Target, proteasome assembly chaperone 3 from Wallemia mellicola: MISNVRCSTEIDKYKVNYKLTTLDKSIMVWIHASLPSDALSVKLGKDWAVATPPNEYIPCVSTNLLRSSNLNDMAASISRRFATRFKEQVYVSLDLSSSLLPSSQYRNPNADSVMLEIEKRLIQLVKDNR

Starting nanobody, numbered sequentially along the chain: QVQLQESGGGLVQAGGSLRLSCAASGRTDIIYGMGWFRQAPGKEREFVAAVGLIDGNTYYADSVKGRFTISRDNAKNTVFLQMNSLKPEDTAVYYCAGSEYFFAGPSGEGYNYWGKGTQVTVSS

Predicted complex (target, then binder):
């Protein structure tokens, strides 16, 4: 059984889009966050990772599938935490405005708070659709 | 219904060391980060250090880097703060905090659970 859920919201000045795809033993999450000015720009970075849940013998392991140098393992970190939390294989795709990235010279001073709210909403979305 | 209990506070002379412990009990399966904050009389609470309980990554305030070390035990229900080269300005109540989120930040936003605090006093 495959299900797809999409959700859009505003956090600070960002338009945030979520896509959750649920498979038998896997979850795929896509997160896109942009400013209006990003919509006029050329491109936003992408990062993909997958993690498998831990078991008694094997710790949680993640693999980067596509990496932007500006994301510093963020997709992999999220995938490991969600795989551990939900006890399933989790794919994470991130497409974030550069103003949210830790290394950006134009980083939003509220970026940490925006990312926290993104996380809160994502956790609730997964809970609501399992 | 997570409870956090600090221990190890006390009086120590400048240059000395102290080790704080924070034991988590209750629904610890929902905690993905733990950290330490401190508050001196008449000052705002400030971030000290944090550790992610899944990835083990550690974070420190600039004022304590190189002097303080956060760690956790193998059971992952207890975190420690090793405080070396203590200074009088480290005098404060130290609070253990826990979070259901990994993006909980140094402002304290996103930390859901707080201990009652333990007093650390550094005499000159």
């Amino acid at each position: 059984m495959i299900s797809n859920v999409r959700c859009s919201t505003e956090i600070d000045k960002y338009k945030v889009n979520y896509k959750l795809t649920t498979l038998d033993k896997s979850i795929m999450v896509w997160i896109h966050a942009s400013l209006p000015s990003d919509a006029l720009s050329v491109k936003l970075g992408k990062d993909w990772a997958v993690a498998t849940p831990p078991n008694e013998y094997i710790p949680c392991v993640s693999t980067n599938l596509l990496r932007s140098s500006n994301l510093n393992d963020m997709a992999a970190s999220i995938s490991r935490r969600f795989a551990t939390r939900f006890k399933e294989q989790v794919y994470v795709s991130l497409d974030l405005s550069s103003s949210l990235l830790p290394s950006s010279q134009y980083r939003n001073p509220n970026a940490d708070s925006v990312m926290l709210e993104i996380e809160k909403r994502l956790i609730q979305l997964v809970k609501d659709n399992r | 219904q997570v409870q956090l209990q600090e221990s190890g506070g006390g009086l120590v002379q400048a240059g000395g060391s102290l080790r704080l412990s924070c034991a988590a009990s209750g629904r610890t399966d929902i905690i993905y980060g733990m950290g330490w904050f401190r508050q001196a009389p008449g000052k705002e609470r400030e971030f000290v250090a944090a550790v992610g309980l899944i990835d083990g990554n550690t974070y420190y305030a600039d004022s304590v880097k190189g002097r303080f070390t956060i760690s956790r035990d193998n059971a992952k229900n207890t975190v420690f703060l090793q405080m070396n080269s203590l200074k009088p300005e480290d005098t404060a109540v130290y609070y253990c905090a826990g979070s259901e989120y990994f993006f909980a930040g140094p402002s304290g936003e996103g930390y859901n659970y707080w201990g009652k605090g333990t007093q650390v006093t550094v005499s000159s």

All structures and binding outcomes below are predictions, and none was measured.

## Variant 1: I54L/E109D

Computed binding went down with I54L/E109D. In the parent, Ile54 of CDR2 packed against the target's Arg81, while Glu109 of CDR3 hydrogen-bonded to the target's Ser113 and rested on Leu116. The variant could not be placed reliably. The shorter aspartate may have fallen short of Ser113, but neither swap was tested alone.

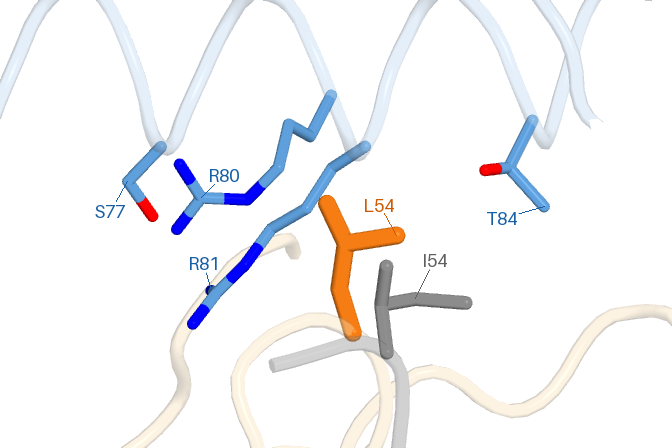
I54L overlaid on the parent's pose near target Arg81, with the old side chain gray, the new one orange and target residues blue. Dashes in these pictures mark polar contacts in a single prediction; the discussion ignores those that don't recur across predictions.

## Variant 2: E100W/F102R

E100W/F102R, both in CDR3, underperformed in silico. Glu100 had formed a salt bridge with the target's Arg85, and Phe102 had packed against its Arg81. No dependable pose emerged. Removing an acid and adding a base plausibly suited this arginine-bearing helix poorly.

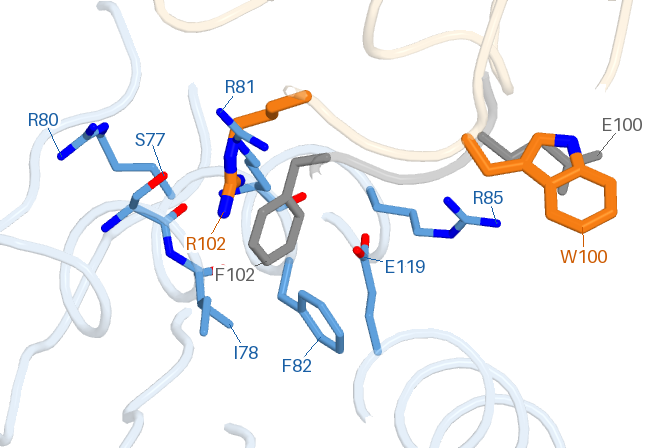
E100W/F102R overlaid on the parent's pose near target Arg81, Arg85 and Glu119.

## Variant 3: A104V/E109T

With A104V/E109T in CDR3, the modelled interface deteriorated. Ala104 had only grazed the target's Leu116, whereas Glu109 had reached its Ser113. The variant's position was uncertain. Again a shorter residue replaced the glutamate, though the valine could also have been responsible.

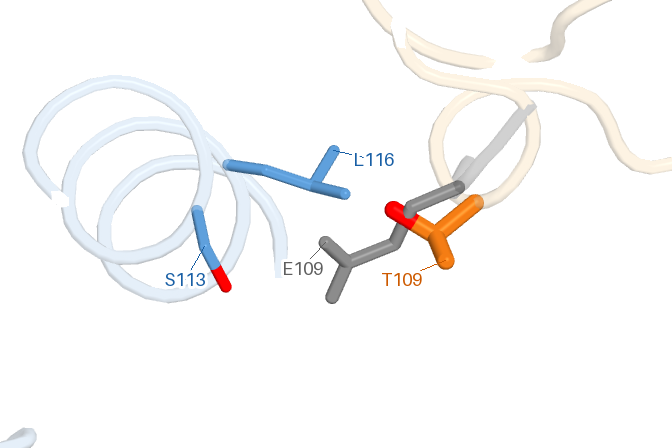
E109T overlaid on the parent's pose beside target Ser113 and Leu116.

## Variant 4: F102R

F102R alone lowered computed binding. Phe102 had lain against the target's Arg81, with its backbone hydrogen-bonded to the target's Glu119. The arginine variant had no clear binding mode, perhaps because it set a positive charge beside Arg81 where a nonpolar group had fitted.

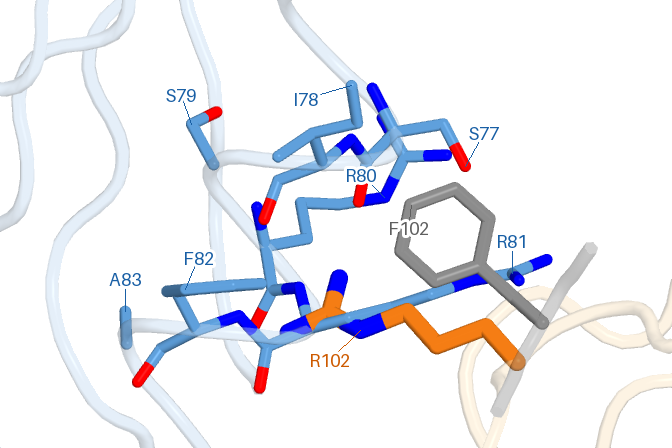
F102R overlaid on the parent's pose near target Ser77, Ile78 and Arg81.

## Variant 5: G110A

G110A underperformed the parent in silico. Gly110 of CDR3 had just brushed the target's Leu116, and the alanine variant found no reliable placement. So light a contact explained little; the loop may have needed glycine's backbone freedom.

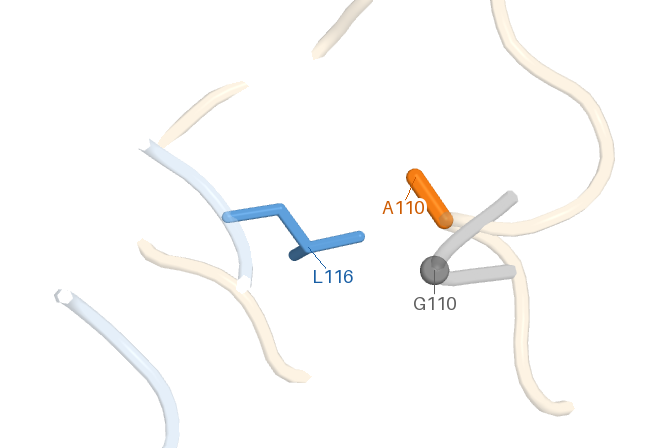
G110A overlaid on the parent's pose beside target Leu116.

## Variant 6: Y32S

The modelled interface improved with Y32S in CDR1. Tyr32 had made only glancing contact with the target's Arg85, whereas Ser32 packed against its Arg81 and hydrogen-bonded to it. A small hydroxyl side chain apparently suited the space beside this arginine better than a bulky ring. This variant became the parent.

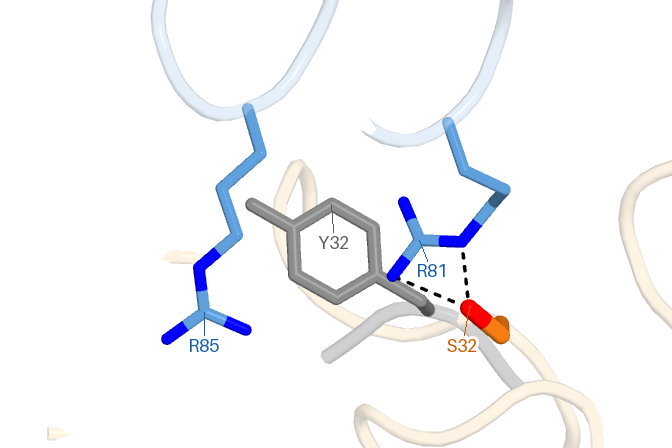
Y32S with target Arg81 and Arg85.

## Variant 7: E100D/A104W

Computed binding went up with E100D/A104W. Asp100 kept the glutamate's salt bridge to the target's Arg85 and backbone hydrogen bond to Arg81, and added a backbone hydrogen bond to Arg85. Trp104, like the alanine, scarcely met the target's Leu116.

Elsewhere, the binder's Arg27 gained a hydrogen bond to the backbone of target Thr84 but approached the like-charged Lys87. The binder's Glu109 lost both its packing on target Leu116 and its unfavorable proximity to Glu117. The shorter acid may have drawn the loop closer, but neither swap was isolated. Both were carried forward.

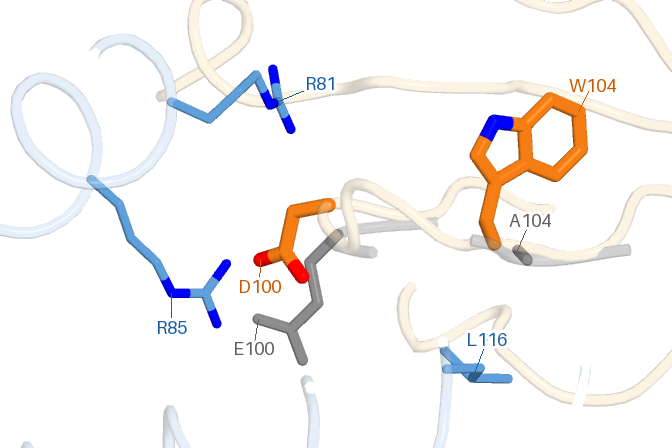
E100D/A104W with target Arg81, Arg85 and Leu116.

## Variant 8: I30Y

I30Y made the modelled interface deteriorate sharply. Ile30 of CDR1 had packed against the target's Arg85 and made a backbone hydrogen bond to its Arg81. With tyrosine the pose became unreliable, possibly because the ring was too large to sit against this helix.

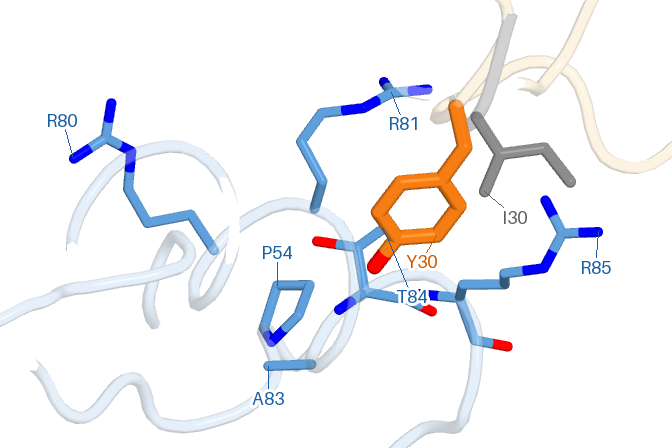
I30Y overlaid on the parent's pose near target Arg81, Thr84 and Arg85.

## Variant 9: D100E/G110A

D100E/G110A underperformed by a wide margin in silico. Asp100 had engaged the target's Arg81 and Arg85, and Gly110 had lightly touched its Leu116 and Lys120. No trustworthy pose remained. G110A had already been unfavorable alone, so the loss could not be pinned on the longer acid.

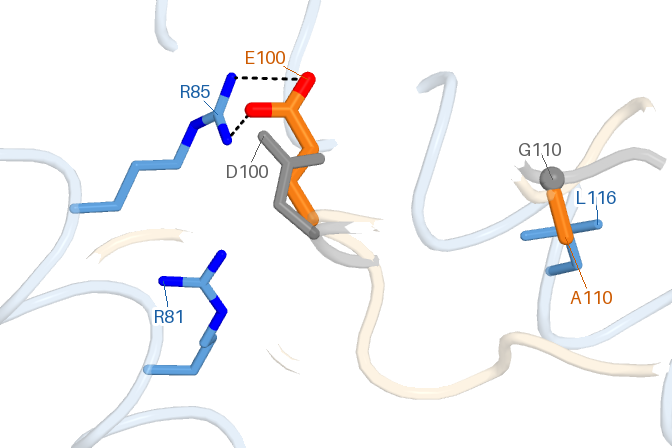
D100E/G110A with target Arg81, Arg85 and Leu116.

## Variant 10: D29Y

Computed binding fell steeply with D29Y. Asp29 of CDR1 had packed against the target's Thr84, and the variant lacked a well-defined placement. Added bulk, or the loss of negative charge near a basic stretch of the target, could have been the cause.

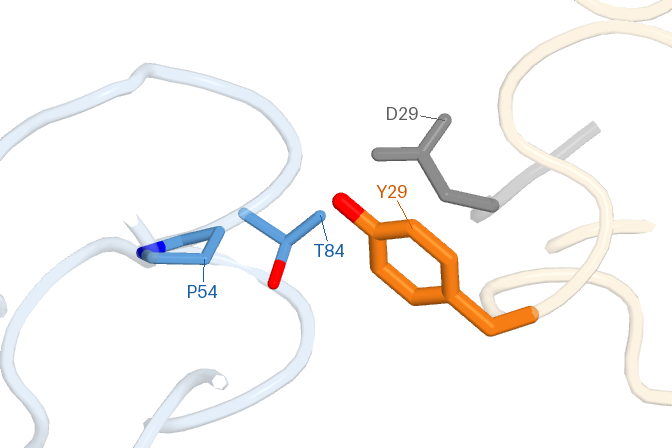
D29Y with target Pro54 and Thr84.

## Variant 11: R27A/I31T

Under R27A/I31T, both in CDR1, the modelled interface deteriorated greatly. Arg27 had hydrogen-bonded to the backbone of target Thr84, while Ile31 had only skimmed the target's Arg81. The resulting pose was uncertain. Alanine removed the charge near target Lys87 but also the hydrogen-bonding side chain, and the threonine's share in the loss was unknown.

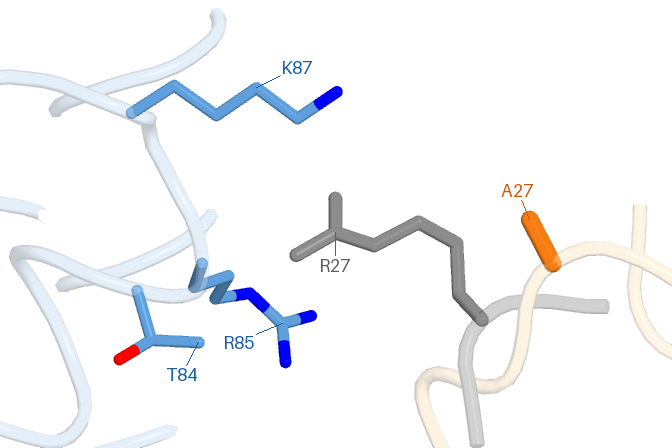
R27A overlaid on the parent's pose near target Thr84, Arg85 and Lys87.

## Variant 12: F102G/G110S

F102G/G110S sent computed binding far down. In this parent, Phe102 packed against the target's Ser77, Ile78 and Arg81, and Gly110 grazed its Leu116 and Lys120. The variant could not be positioned with confidence. Emptying the hydrophobic contact at 102 and restricting the backbone at 110 were both plausible causes.

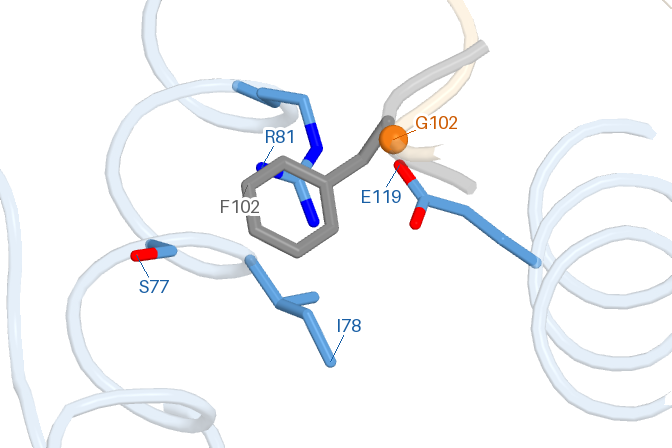
F102G with target Ser77, Ile78, Arg81 and Glu119.

## Variant 13: S32G

S32G underperformed in silico. By now Ser32 touched the target's Arg81 only lightly, as did the glycine. The binder's Tyr101 and Glu109 even gained backbone hydrogen bonds to target Arg81 and Lys120, respectively. The contacts thus did not explain the decline, although glycine may have loosened CDR1.

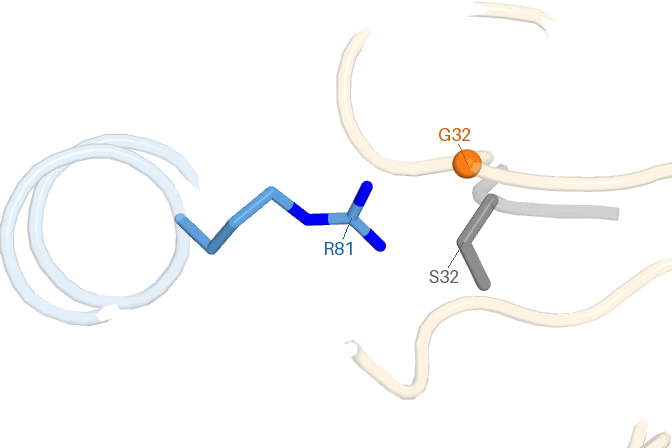
S32G with target Arg81.

## Variant 14: F102L

With F102L, computed binding went up substantially. Leu102 kept the phenylalanine's packing on the target's Ser77, Ile78 and Arg81, and its backbone hydrogen bond to Glu119. The unchanged partners left the gain unexplained, but a smaller, branched hydrophobe may have fitted the helix more snugly. This variant became the parent.

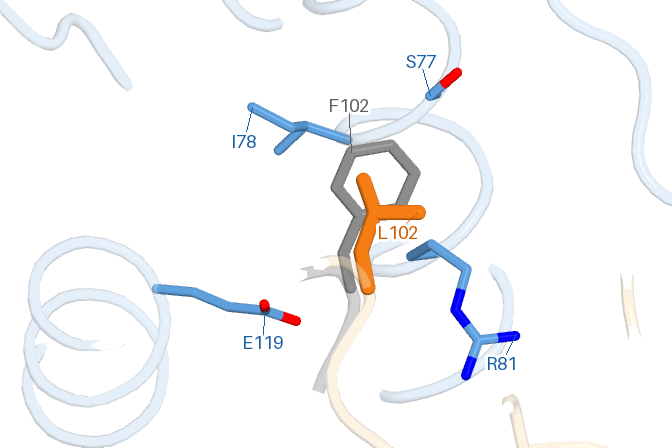
F102L with target Ser77, Ile78, Arg81 and Glu119.

## Variant 15: I30L

I30L left computed binding essentially unchanged. Leu30 retained the isoleucine's backbone hydrogen bond to target Arg81 and its packing on Thr84, and added packing on Arg85. Meanwhile, the binder's Ile54 lost its contact with target Arg81, so the changes may have cancelled out. The parent was kept.

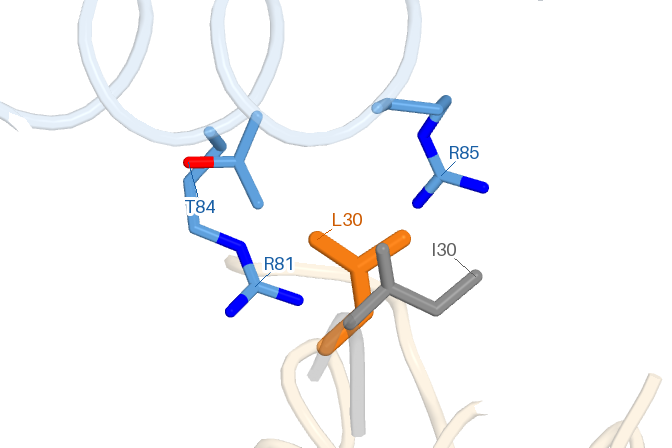
I30L with target Arg81, Thr84 and Arg85.

## The resulting design

The best design was variant 14, carrying Y32S/E100D/F102L/A104W. It far outperformed the starting nanobody in silico, and its interface was predicted with confidence.

Final sequence: QVQLQESGGGLVQAGGSLRLSCAASGRTDIISGMGWFRQAPGKEREFVAAVGLIDGNTYYADSVKGRFTISRDNAKNTVFLQMNSLKPEDTAVYYCAGSDYLFWGPSGEGYNYWGKGTQVTVSS

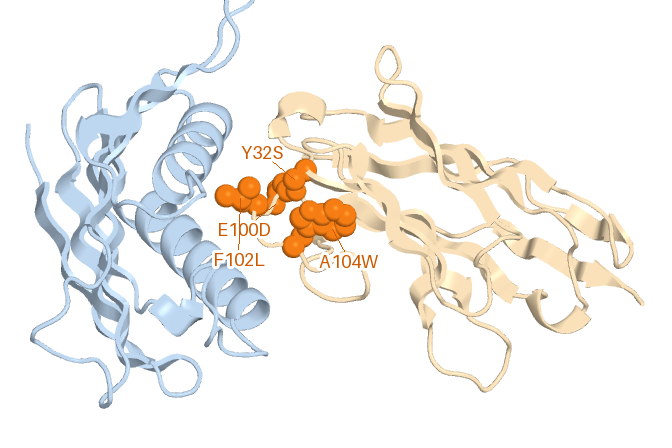
The whole final complex, with the target pale blue, the binder pale orange and side chains that differ from the start as orange spheres.

## What the predictions favored

CDR3 carried most of the modelled interface, across two target helices. The binder's Tyr101 covered the target's Leu116, Glu119, Lys120 and Ile123, while Phe103 covered its Met74, Ile78, Met115, Leu116 and Glu119. Neither aromatic residue was varied. Between them, the predictions favored leucine over phenylalanine at binder position 102, with the backbones of 102 and 103 hydrogen-bonded to target Glu119.

Along the target's Arg81, Thr84 and Arg85, the favored binder had an acid at 100, serine at 32, isoleucine or leucine at 30, and aspartate at 29. It also retained Arg27 against the backbone of target Thr84, Ile54 on Arg81 and Glu109 reaching Ser113, though these three were changed only in pairs of swaps.

The predictions argued against arginine at binder position 102, tyrosine at 29 or 30, glycine at 32, and replacing Gly110. Paired swaps also cautioned, less firmly, against shortening the binder's Glu109, removing the acid at 100, or stripping away the side chain at 102.